# A nanobody against a bacterial uroporphyrin-III methyltransferase

The target is a bacterial uroporphyrin-III methyltransferase, or possibly one domain of it. The site takes in a strand near the N terminus, neighbouring loops rich in charged residues, and a helical surface with exposed hydrophobic side chains.

Target sequence: MEILEKRIYEKAEKEDGFRILVDRLWPRGMKKEDAHIDLWAKEIAPSNELRKSYHGKEIDFEEFNAKYLKELNENPETEAFLNQIKKHKTITLMTCVKDITISEVPVLKVFLIKKLL

Starting nanobody (VHH): QVQLQESGGGLVQPGGSLRLSCAASGFTGSIDSMSWVRQAPGEGREWVSYIMIPSGRPYYDDSVKGRFTIARDNVKNTLYLLMDSLKSDDTAVYYCTTVALNWELLSFRQVWGQGTQVTVSS

Structure prediction before any mutation:
Amino acid sequence: MEILEKRIYEKAEKEDGFRILVDRLWPRGMKKEDAHIDLWAKEIAPSNELRKSYHGKEIDFEEFNAKYLKELNENPETEAFLNQIKKHKTITLMTCVKDITISEVPVLKVFLIKKLL
Amino acid sequence: QVQLQESGGGLVQPGGSLRLSCAASGFTGSIDSMSWVRQAPGEGREWVSYIMIPSGRPYYDDSVKGRFTIARDNVKNTLYLLMDSLKSDDTAVYYCTTVALNWELLSFRQVWGQGTQVTVSS
Repeated sequence: MEILEKRIYEKAEKEDGFRILVDRLWPRGMKKEDAHIDLWAKEIAPSNELRKSYHGKEIDFEEFNAKYLKELNENPETEAFLNQIKKHKTITLMTCVKDITISEVPVLKVFLIKKLL
Repeated sequence: QVQLQESGGGLVQPGGSLRLSCAASGFTGSIDSMSWVRQAPGEGREWVSYIMIPSGRPYYDDSVKGRFTIARDNVKNTLYLLMDSLKSDDTAVYYCTTVALNWELLSFRQVWGQGTQVTVSS
């Protein structure tokens, strides 16, 4: 399985494979018919509390990583999510966040590699 | 450990061009992206551009889009920022940064270079 990362506002490409939106809230300014997503995995996104703490700068990226990994391991929806995605050759984790590199996406990618590869 | 070192900064007139380089050393197979961040005097840090690895997909802040180009040389393990049409507002210290992944510990560390000064002045 190849795991890619992309902003949802980028044009959809065939090479994206199975397109997964990993934000809890729907992207501002994006119509559902234009998003071309295959799965909206909002239930496995960071909790609202964790998201607010991180965006409010109460915690740094390293603390956010640890807490989000704990949420993923304890989340009852995680197993269903893993089962939905594991059959695909290529998946793209998508977010509206401007800086993907310090979003939840790198954290989720590491988690998926450990669980599926 | 991943280590980053910027170079290529300097004094340039408005409308000029510069190429910044960021040499990455250490175990670089653990990185997912590389970024340029800048800090003007008296200001906070702001991201400028980043490139995803392995896709090579670039992203730019609106303030530099169309003027700056990010690129990575996988052979030399070097990140570049080609800056064209420079303006006085581009004056800042430019940092290269990445997030280093430790797969065994499932941990992430933000790694920063020491920065290179870019000054756009007539």

Residues are numbered sequentially along each chain, not by an antibody scheme. All structures and binding changes here are computational predictions, not experimental observations. Each variant is made from the best design so far and compared with it.

## CDR3 on the helices, and the edge of CDR2

The F108L mutant is predicted to bind about as well as the starting design. In CDR3, Phe108 lies against the target's Phe61, Asn65, Pro106, Val107 and Val110, and leucine reaches all of these except Asn65. Elsewhere, binder Trp47 gains contact with target Asp99, binder Tyr59 loses its hydrogen bond to target Arg7, and binder Trp103 and Leu106 come away from target Val110. An aliphatic side chain seems an adequate substitute for the ring, but with no advantage the edit is not kept.

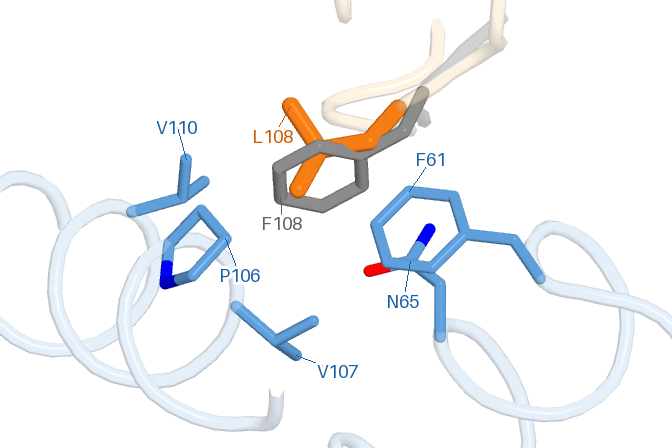
F108L, with the old side chain in gray, the new one in orange, and target Phe61, Asn65, Pro106, Val107 and Val110 in blue. Dashes in these pictures mark polar contacts in a single prediction; the text goes by what most predictions agree on, which may be fewer bonds.

L106D appears to impair binding in the model. Binder Leu106 rests on target Val110 and Lys114, whereas the aspartate variant has no reliable pose. A carboxylate might pair with the lysine, but I suspect that losing nonpolar contact beside the valine costs more. Leucine stays.

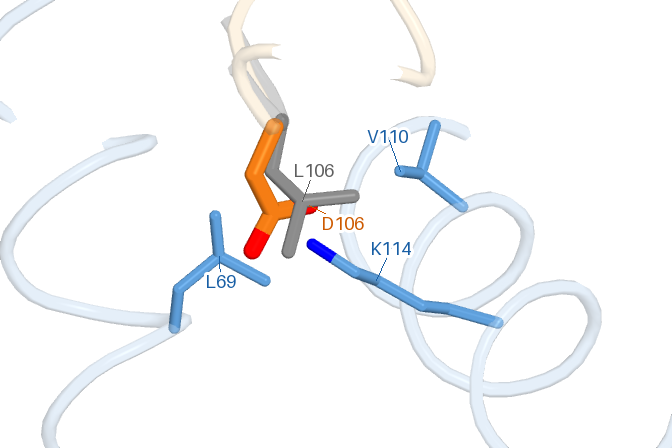
L106D beside target Leu69, Val110 and Lys114.

For I53D, predicted affinity declines from that of the starting design. Ile53 of CDR2 only grazes target Lys109, and the aspartate cannot be placed with confidence, so the contacts explain little. The isoleucine, which is retained, may help shape its own loop.

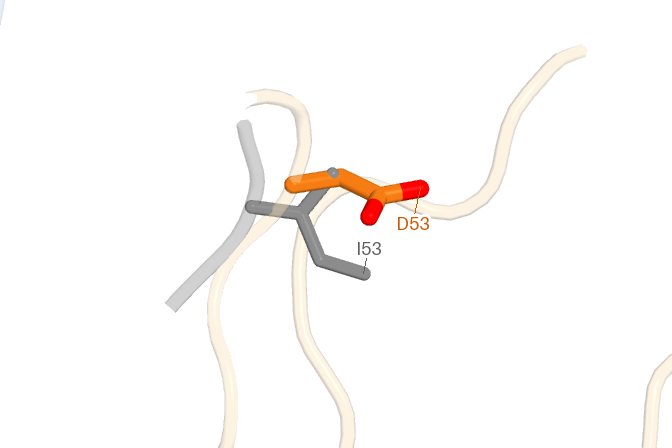
I53D, with no target residue near enough to be drawn.

Carrying F108N, the nanobody is expected to bind more weakly than the starting design. No dependable arrangement replaces the ring's contacts around target Phe61 and Val110. Since leucine is tolerated in this same background, the likely trouble is asparagine's polar amide in a largely hydrophobic patch. The edit is dropped.

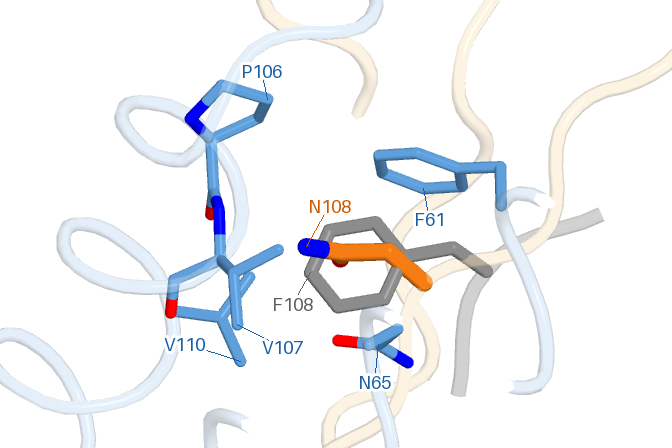
F108N among target Phe61, Asn65, Pro106, Val107 and Val110.

## CDR1 and CDR2 along the strand and loops

The S33L mutant is predicted to bind less avidly than the starting design. Ser33 of CDR1 sits directly against target Thr101, in a loop. The leucine's placement is uncertain, but a larger side chain may crowd this close approach. Serine is kept.

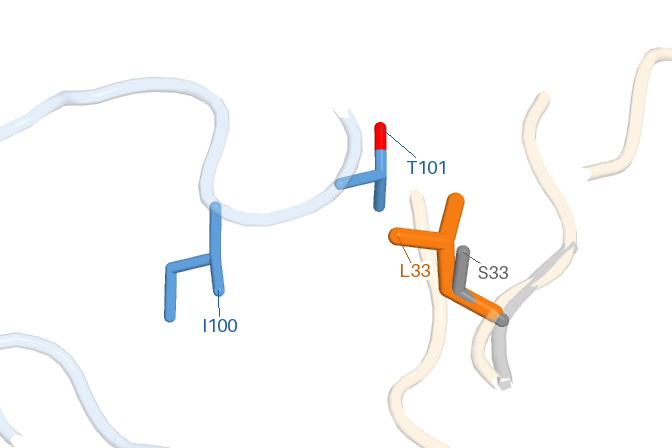
S33L laid onto the earlier design's pose, with target Ile100 and Thr101.

D32Y appears to weaken the modelled binding and is set aside. Binder Asp32 forms a salt bridge with target Lys109, although it also lies near the like charge of target Glu5. Tyrosine, for which no clear pose emerges, would remove both attraction and repulsion. The outcome suggests that the attraction matters more, though bulk could also contribute.

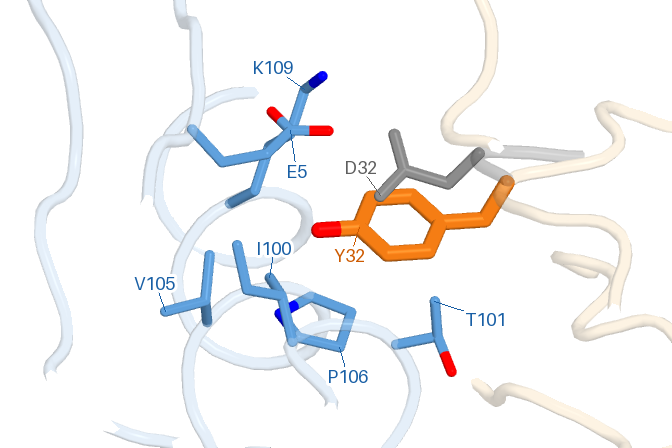
D32Y with target Glu5, Ile100, Thr101, Val105, Pro106 and Lys109.

With S33I, computed affinity falls below that of the starting design, so serine stays. Its contact with target Thr101 has no trustworthy counterpart in the variant. Isoleucine branches closer to the backbone than leucine, yet both fare worse, which points to size or the lost hydroxyl more than to a particular shape.

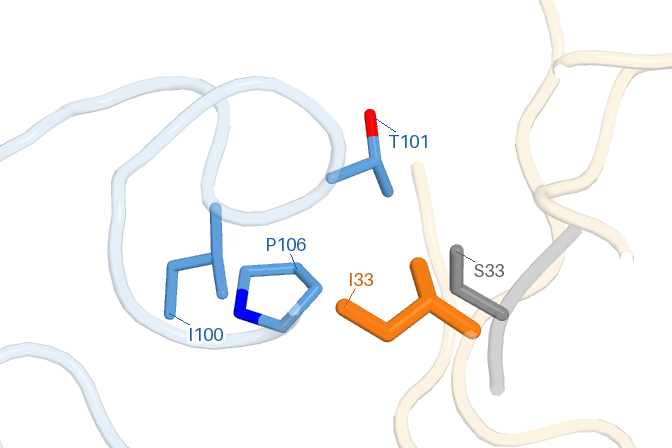
S33I near target Ile100, Thr101 and Pro106.

With Y59W, the nanobody is probably a weaker binder, going by the prediction. Tyr59 of CDR2 hydrogen-bonds to the backbone of target Arg7 and lies against that residue, Glu10 and Ile100. The tryptophan's position is unresolved. It is still aromatic, but it is wider and lacks the hydroxyl, so it presumably cannot reproduce that fit. Tyrosine is retained.

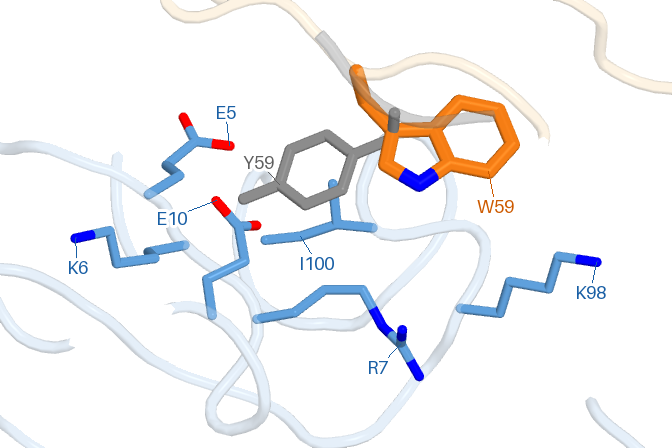
Y59W with target Glu5, Lys6, Arg7, Glu10, Lys98 and Ile100.

The M52Y mutant is expected to bind less tightly than the starting design. Binder Met52 touches both Glu5 on the target's strand and Ile100 in its loop. A flexible methionine may settle between them more easily than a rigid ring, though the variant gives no firm structure to check this against. Methionine stays.

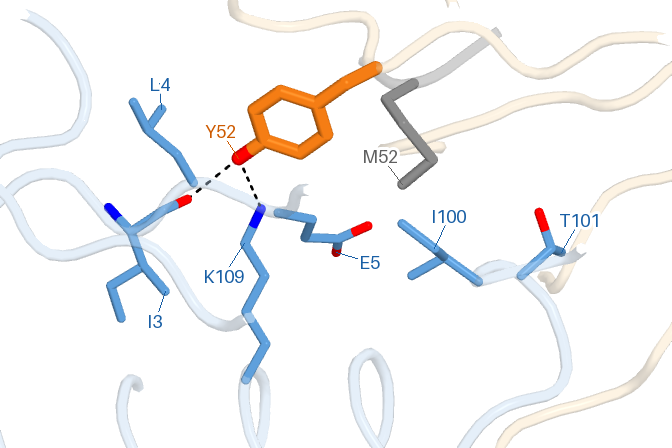
M52Y with target Ile3, Leu4, Glu5, Ile100, Thr101 and Lys109.

R57E appears to impair binding in the calculation and is not kept. Binder Arg57 makes salt bridges to target Glu10 and Glu13 while lying against the similarly charged target Lys6. Glutamate is not reliably placed. It might suit the lysine, but it would face acidic residues in place of pairing with them, and that probably dominates.

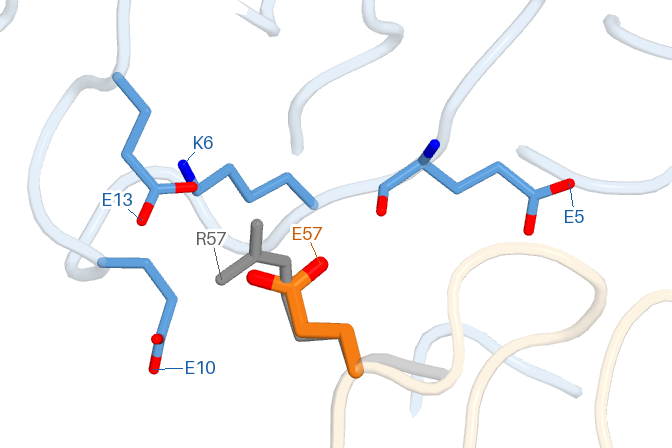
R57E laid onto the earlier design's pose, with target Glu5, Lys6, Glu10 and Glu13.

For D32S, the affinity prediction is a decline from the starting design, and aspartate remains. Serine cannot replace the salt bridge to target Lys109, and its own contacts are uncertain. Because serine is small, bulk alone is unlikely to explain the losses at this position.

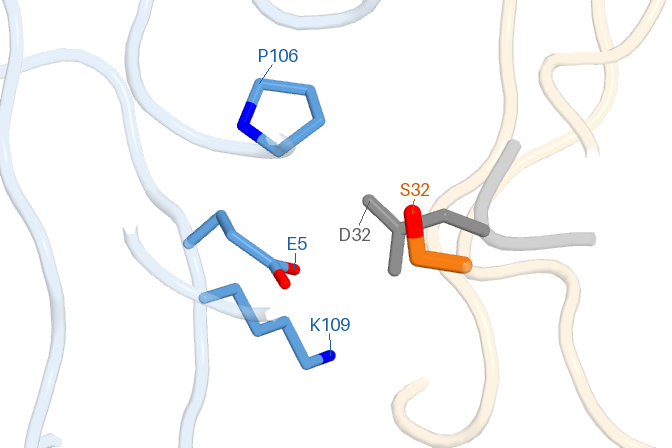
D32S near target Glu5, Pro106 and Lys109.

Carrying D32H, the nanobody is predicted to be a weaker binder, with no well-defined pose. Histidine, serine and tyrosine differ in size and shape, but all lack the negative charge that pairs with target Lys109, which is the simplest common explanation. The starting sequence is still the best design so far.

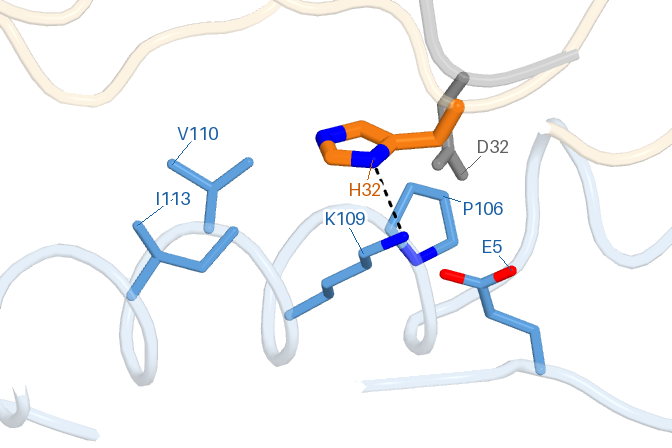
D32H with target Glu5, Pro106, Lys109, Val110 and Ile113.

The P54T mutant is predicted to bind more avidly than the starting design. Pro54 of CDR2 has no consistent contact with the target, while threonine touches target Leu4 and hydrogen-bonds to target Lys109. Binder Arg57 also gains a hydrogen bond to the backbone of target Glu5, although binder Leu106 loses touch with target Val110. The new hydroxyl, and perhaps a backbone freed from the proline ring, may help CDR2 settle against the strand. P54T is carried forward.

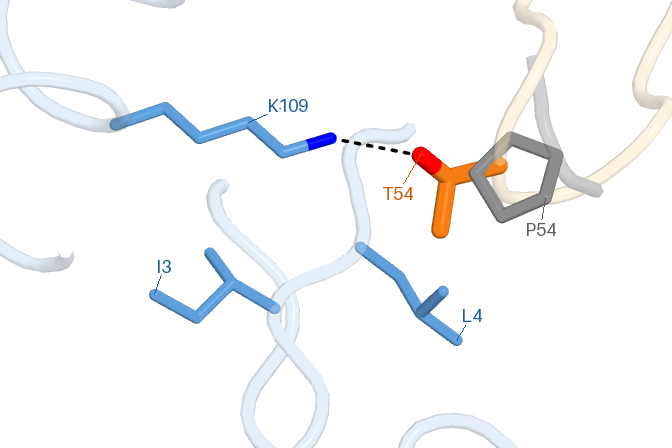
P54T beside target Ile3, Leu4 and Lys109.

## The hydrophobic patch and the adjoining loop

F108L, now made alongside Thr54, appears to impair the modelled binding severely. Phenylalanine covers the target patch formed by Phe61, Asn65, Pro106, Val107 and Val110, and this time the leucine variant finds no convincing pose. The same edit is neutral in the starting design, and the contacts do not explain the difference. The best design so far keeps Phe108.

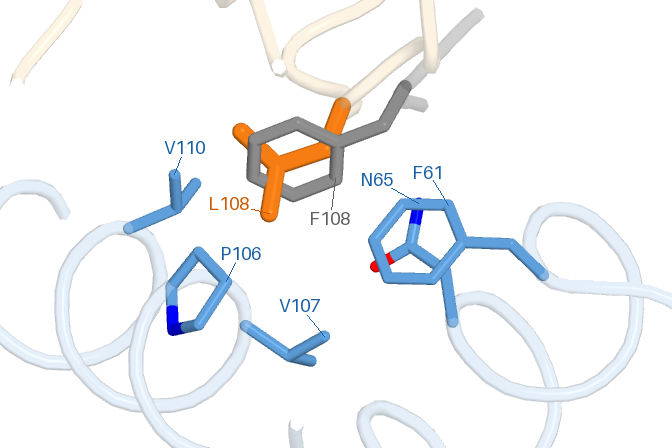
F108L against target Phe61, Asn65, Pro106, Val107 and Val110.

For L101V, predicted affinity improves over the best design so far. Leucine and valine at this CDR3 position both touch target Val110, so the visible changes lie elsewhere. The binder's Trp47, Val99 and Gln110 gain contacts with the target's Lys98, Thr101 and Ile102, respectively. Binder Asp32 is no longer close to the like charge of target Glu5, though it gives up some packing against target Lys109. My reading is that the shorter side chain lets the nanobody sit closer to the target's loop. L101V joins P54T.

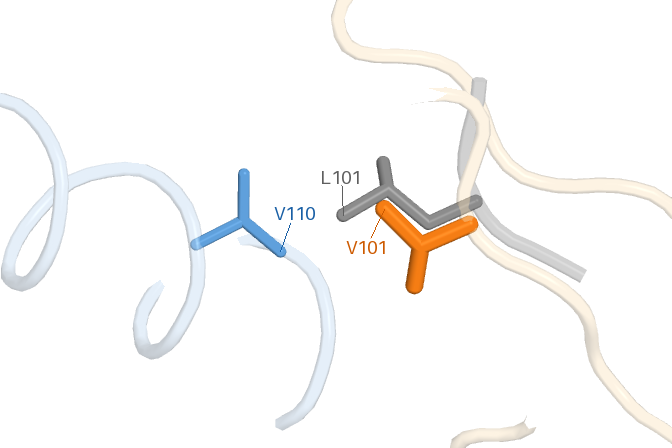
L101V next to target Val110.

Carrying Y50S, the nanobody is expected to bind more weakly than the best design so far. Tyr50 of CDR2 lies along the target loop from Lys98 to Thr101 and hydrogen-bonds to the backbone at Lys98 and Ile100. Serine offers only a hydrogen bond to target Asp99, and binder Tyr59 loses its bond to target Glu10. Binder Trp47 and Leu106 pick up contacts with target Asp99 and Val110, respectively, apparently too little to replace the ring and its reach. Tyrosine stays.

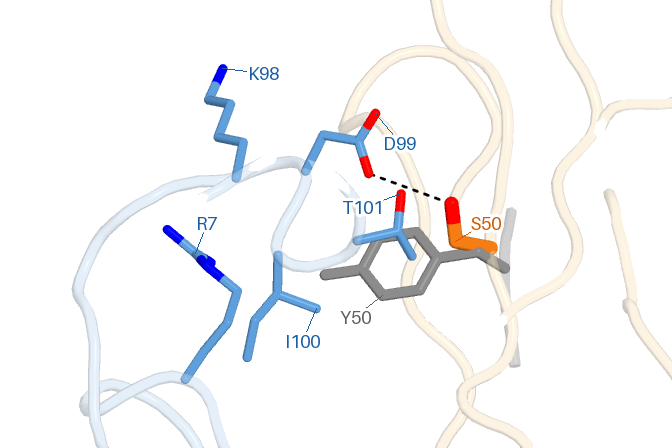
Y50S with target Arg7, Lys98, Asp99, Ile100 and Thr101.

The F108L mutant, built on the design with Thr54 and Val101, is predicted to bind far more avidly than that design. Leucine keeps all of the phenylalanine's packing partners, including target Asn65, and adds a backbone hydrogen bond with that asparagine. Only L101V separates this background from the one in which F108L fares so badly, which suggests that the two CDR3 positions are coupled. Valine may let the loop seat Leu108 more snugly, although the added bond hardly accounts for so large a change. F108L is carried forward.

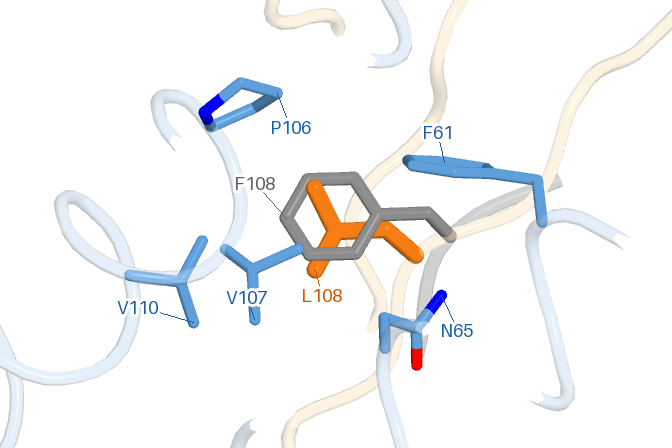
F108L surrounded by target Phe61, Asn65, Pro106, Val107 and Val110.

S33R appears to impair predicted binding greatly relative to the best design so far. Arginine keeps the serine's contact with target Thr101 and adds a salt bridge to target Glu5. However, binder Asp32 now lies near that same glutamate, and binder Tyr50 loses its hydrogen bond to the target's Lys98 backbone, along with its packing against Lys98 and Asp99. As with leucine and isoleucine, a larger residue seems to fit poorly, here at the expense of a neighbour's contacts. The edit is discarded.

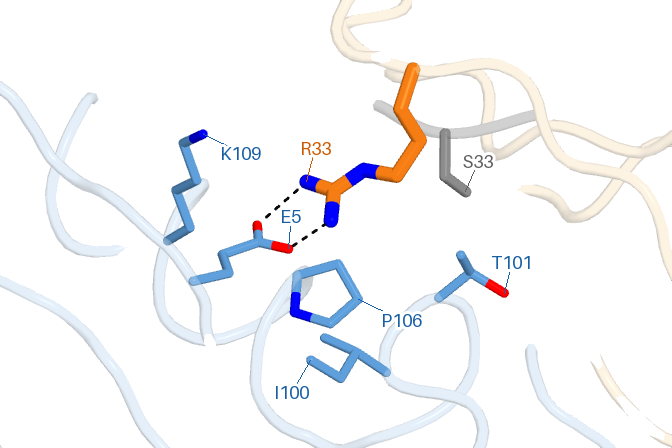
S33R with target Glu5, Ile100, Thr101, Pro106 and Lys109.

## The interface as a whole

The best design overall carries P54T, L101V and F108L. It is predicted to bind far better than the starting nanobody, and its interface is modelled with confidence.

Final sequence: QVQLQESGGGLVQPGGSLRLSCAASGFTGSIDSMSWVRQAPGEGREWVSYIMITSGRPYYDDSVKGRFTIARDNVKNTLYLLMDSLKSDDTAVYYCTTVAVNWELLSLRQVWGQGTQVTVSS

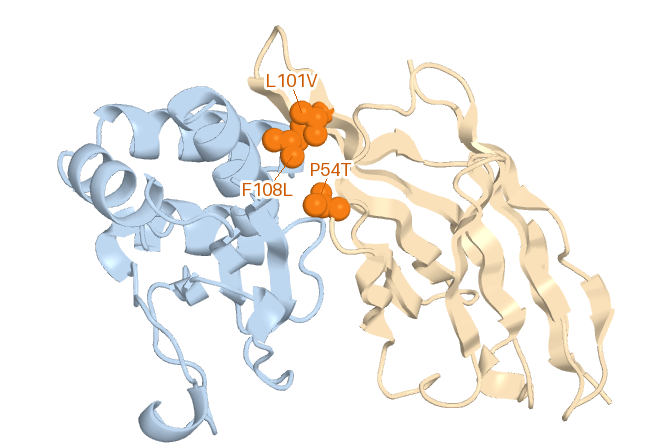
The whole final complex, with the target in pale blue, the binder in pale orange and the side chains that differ from the start as orange spheres.

On the target's helices, the predictions favor hydrophobic CDR3 side chains of compatible sizes. Binder Val99 and Leu108 meet target Phe61, while binder Val101, Trp103, Leu106 and Leu108 gather around target Val110. Leucine at binder position 108 is favored over phenylalanine only in the background containing Val101, so these positions are best chosen together. Aspartate at 106 and asparagine at 108 are disfavored.

Across the rest of the site, the predictions favor matched charges and hydrogen bonds to the target's backbone. The binder does best with an acid at 32 for target Lys109, arginine at 57 for target Glu10 and Glu13, tyrosines at 50 and 59, and flexible methionine at 52. Threonine is preferred to proline at 54, although its direct contacts do not persist in the final model, where binder Ser55 hydrogen-bonds to target Glu5. Binder position 33 is best left as a small serine, since every larger residue tried there lowers predicted binding, even one that makes a salt bridge of its own.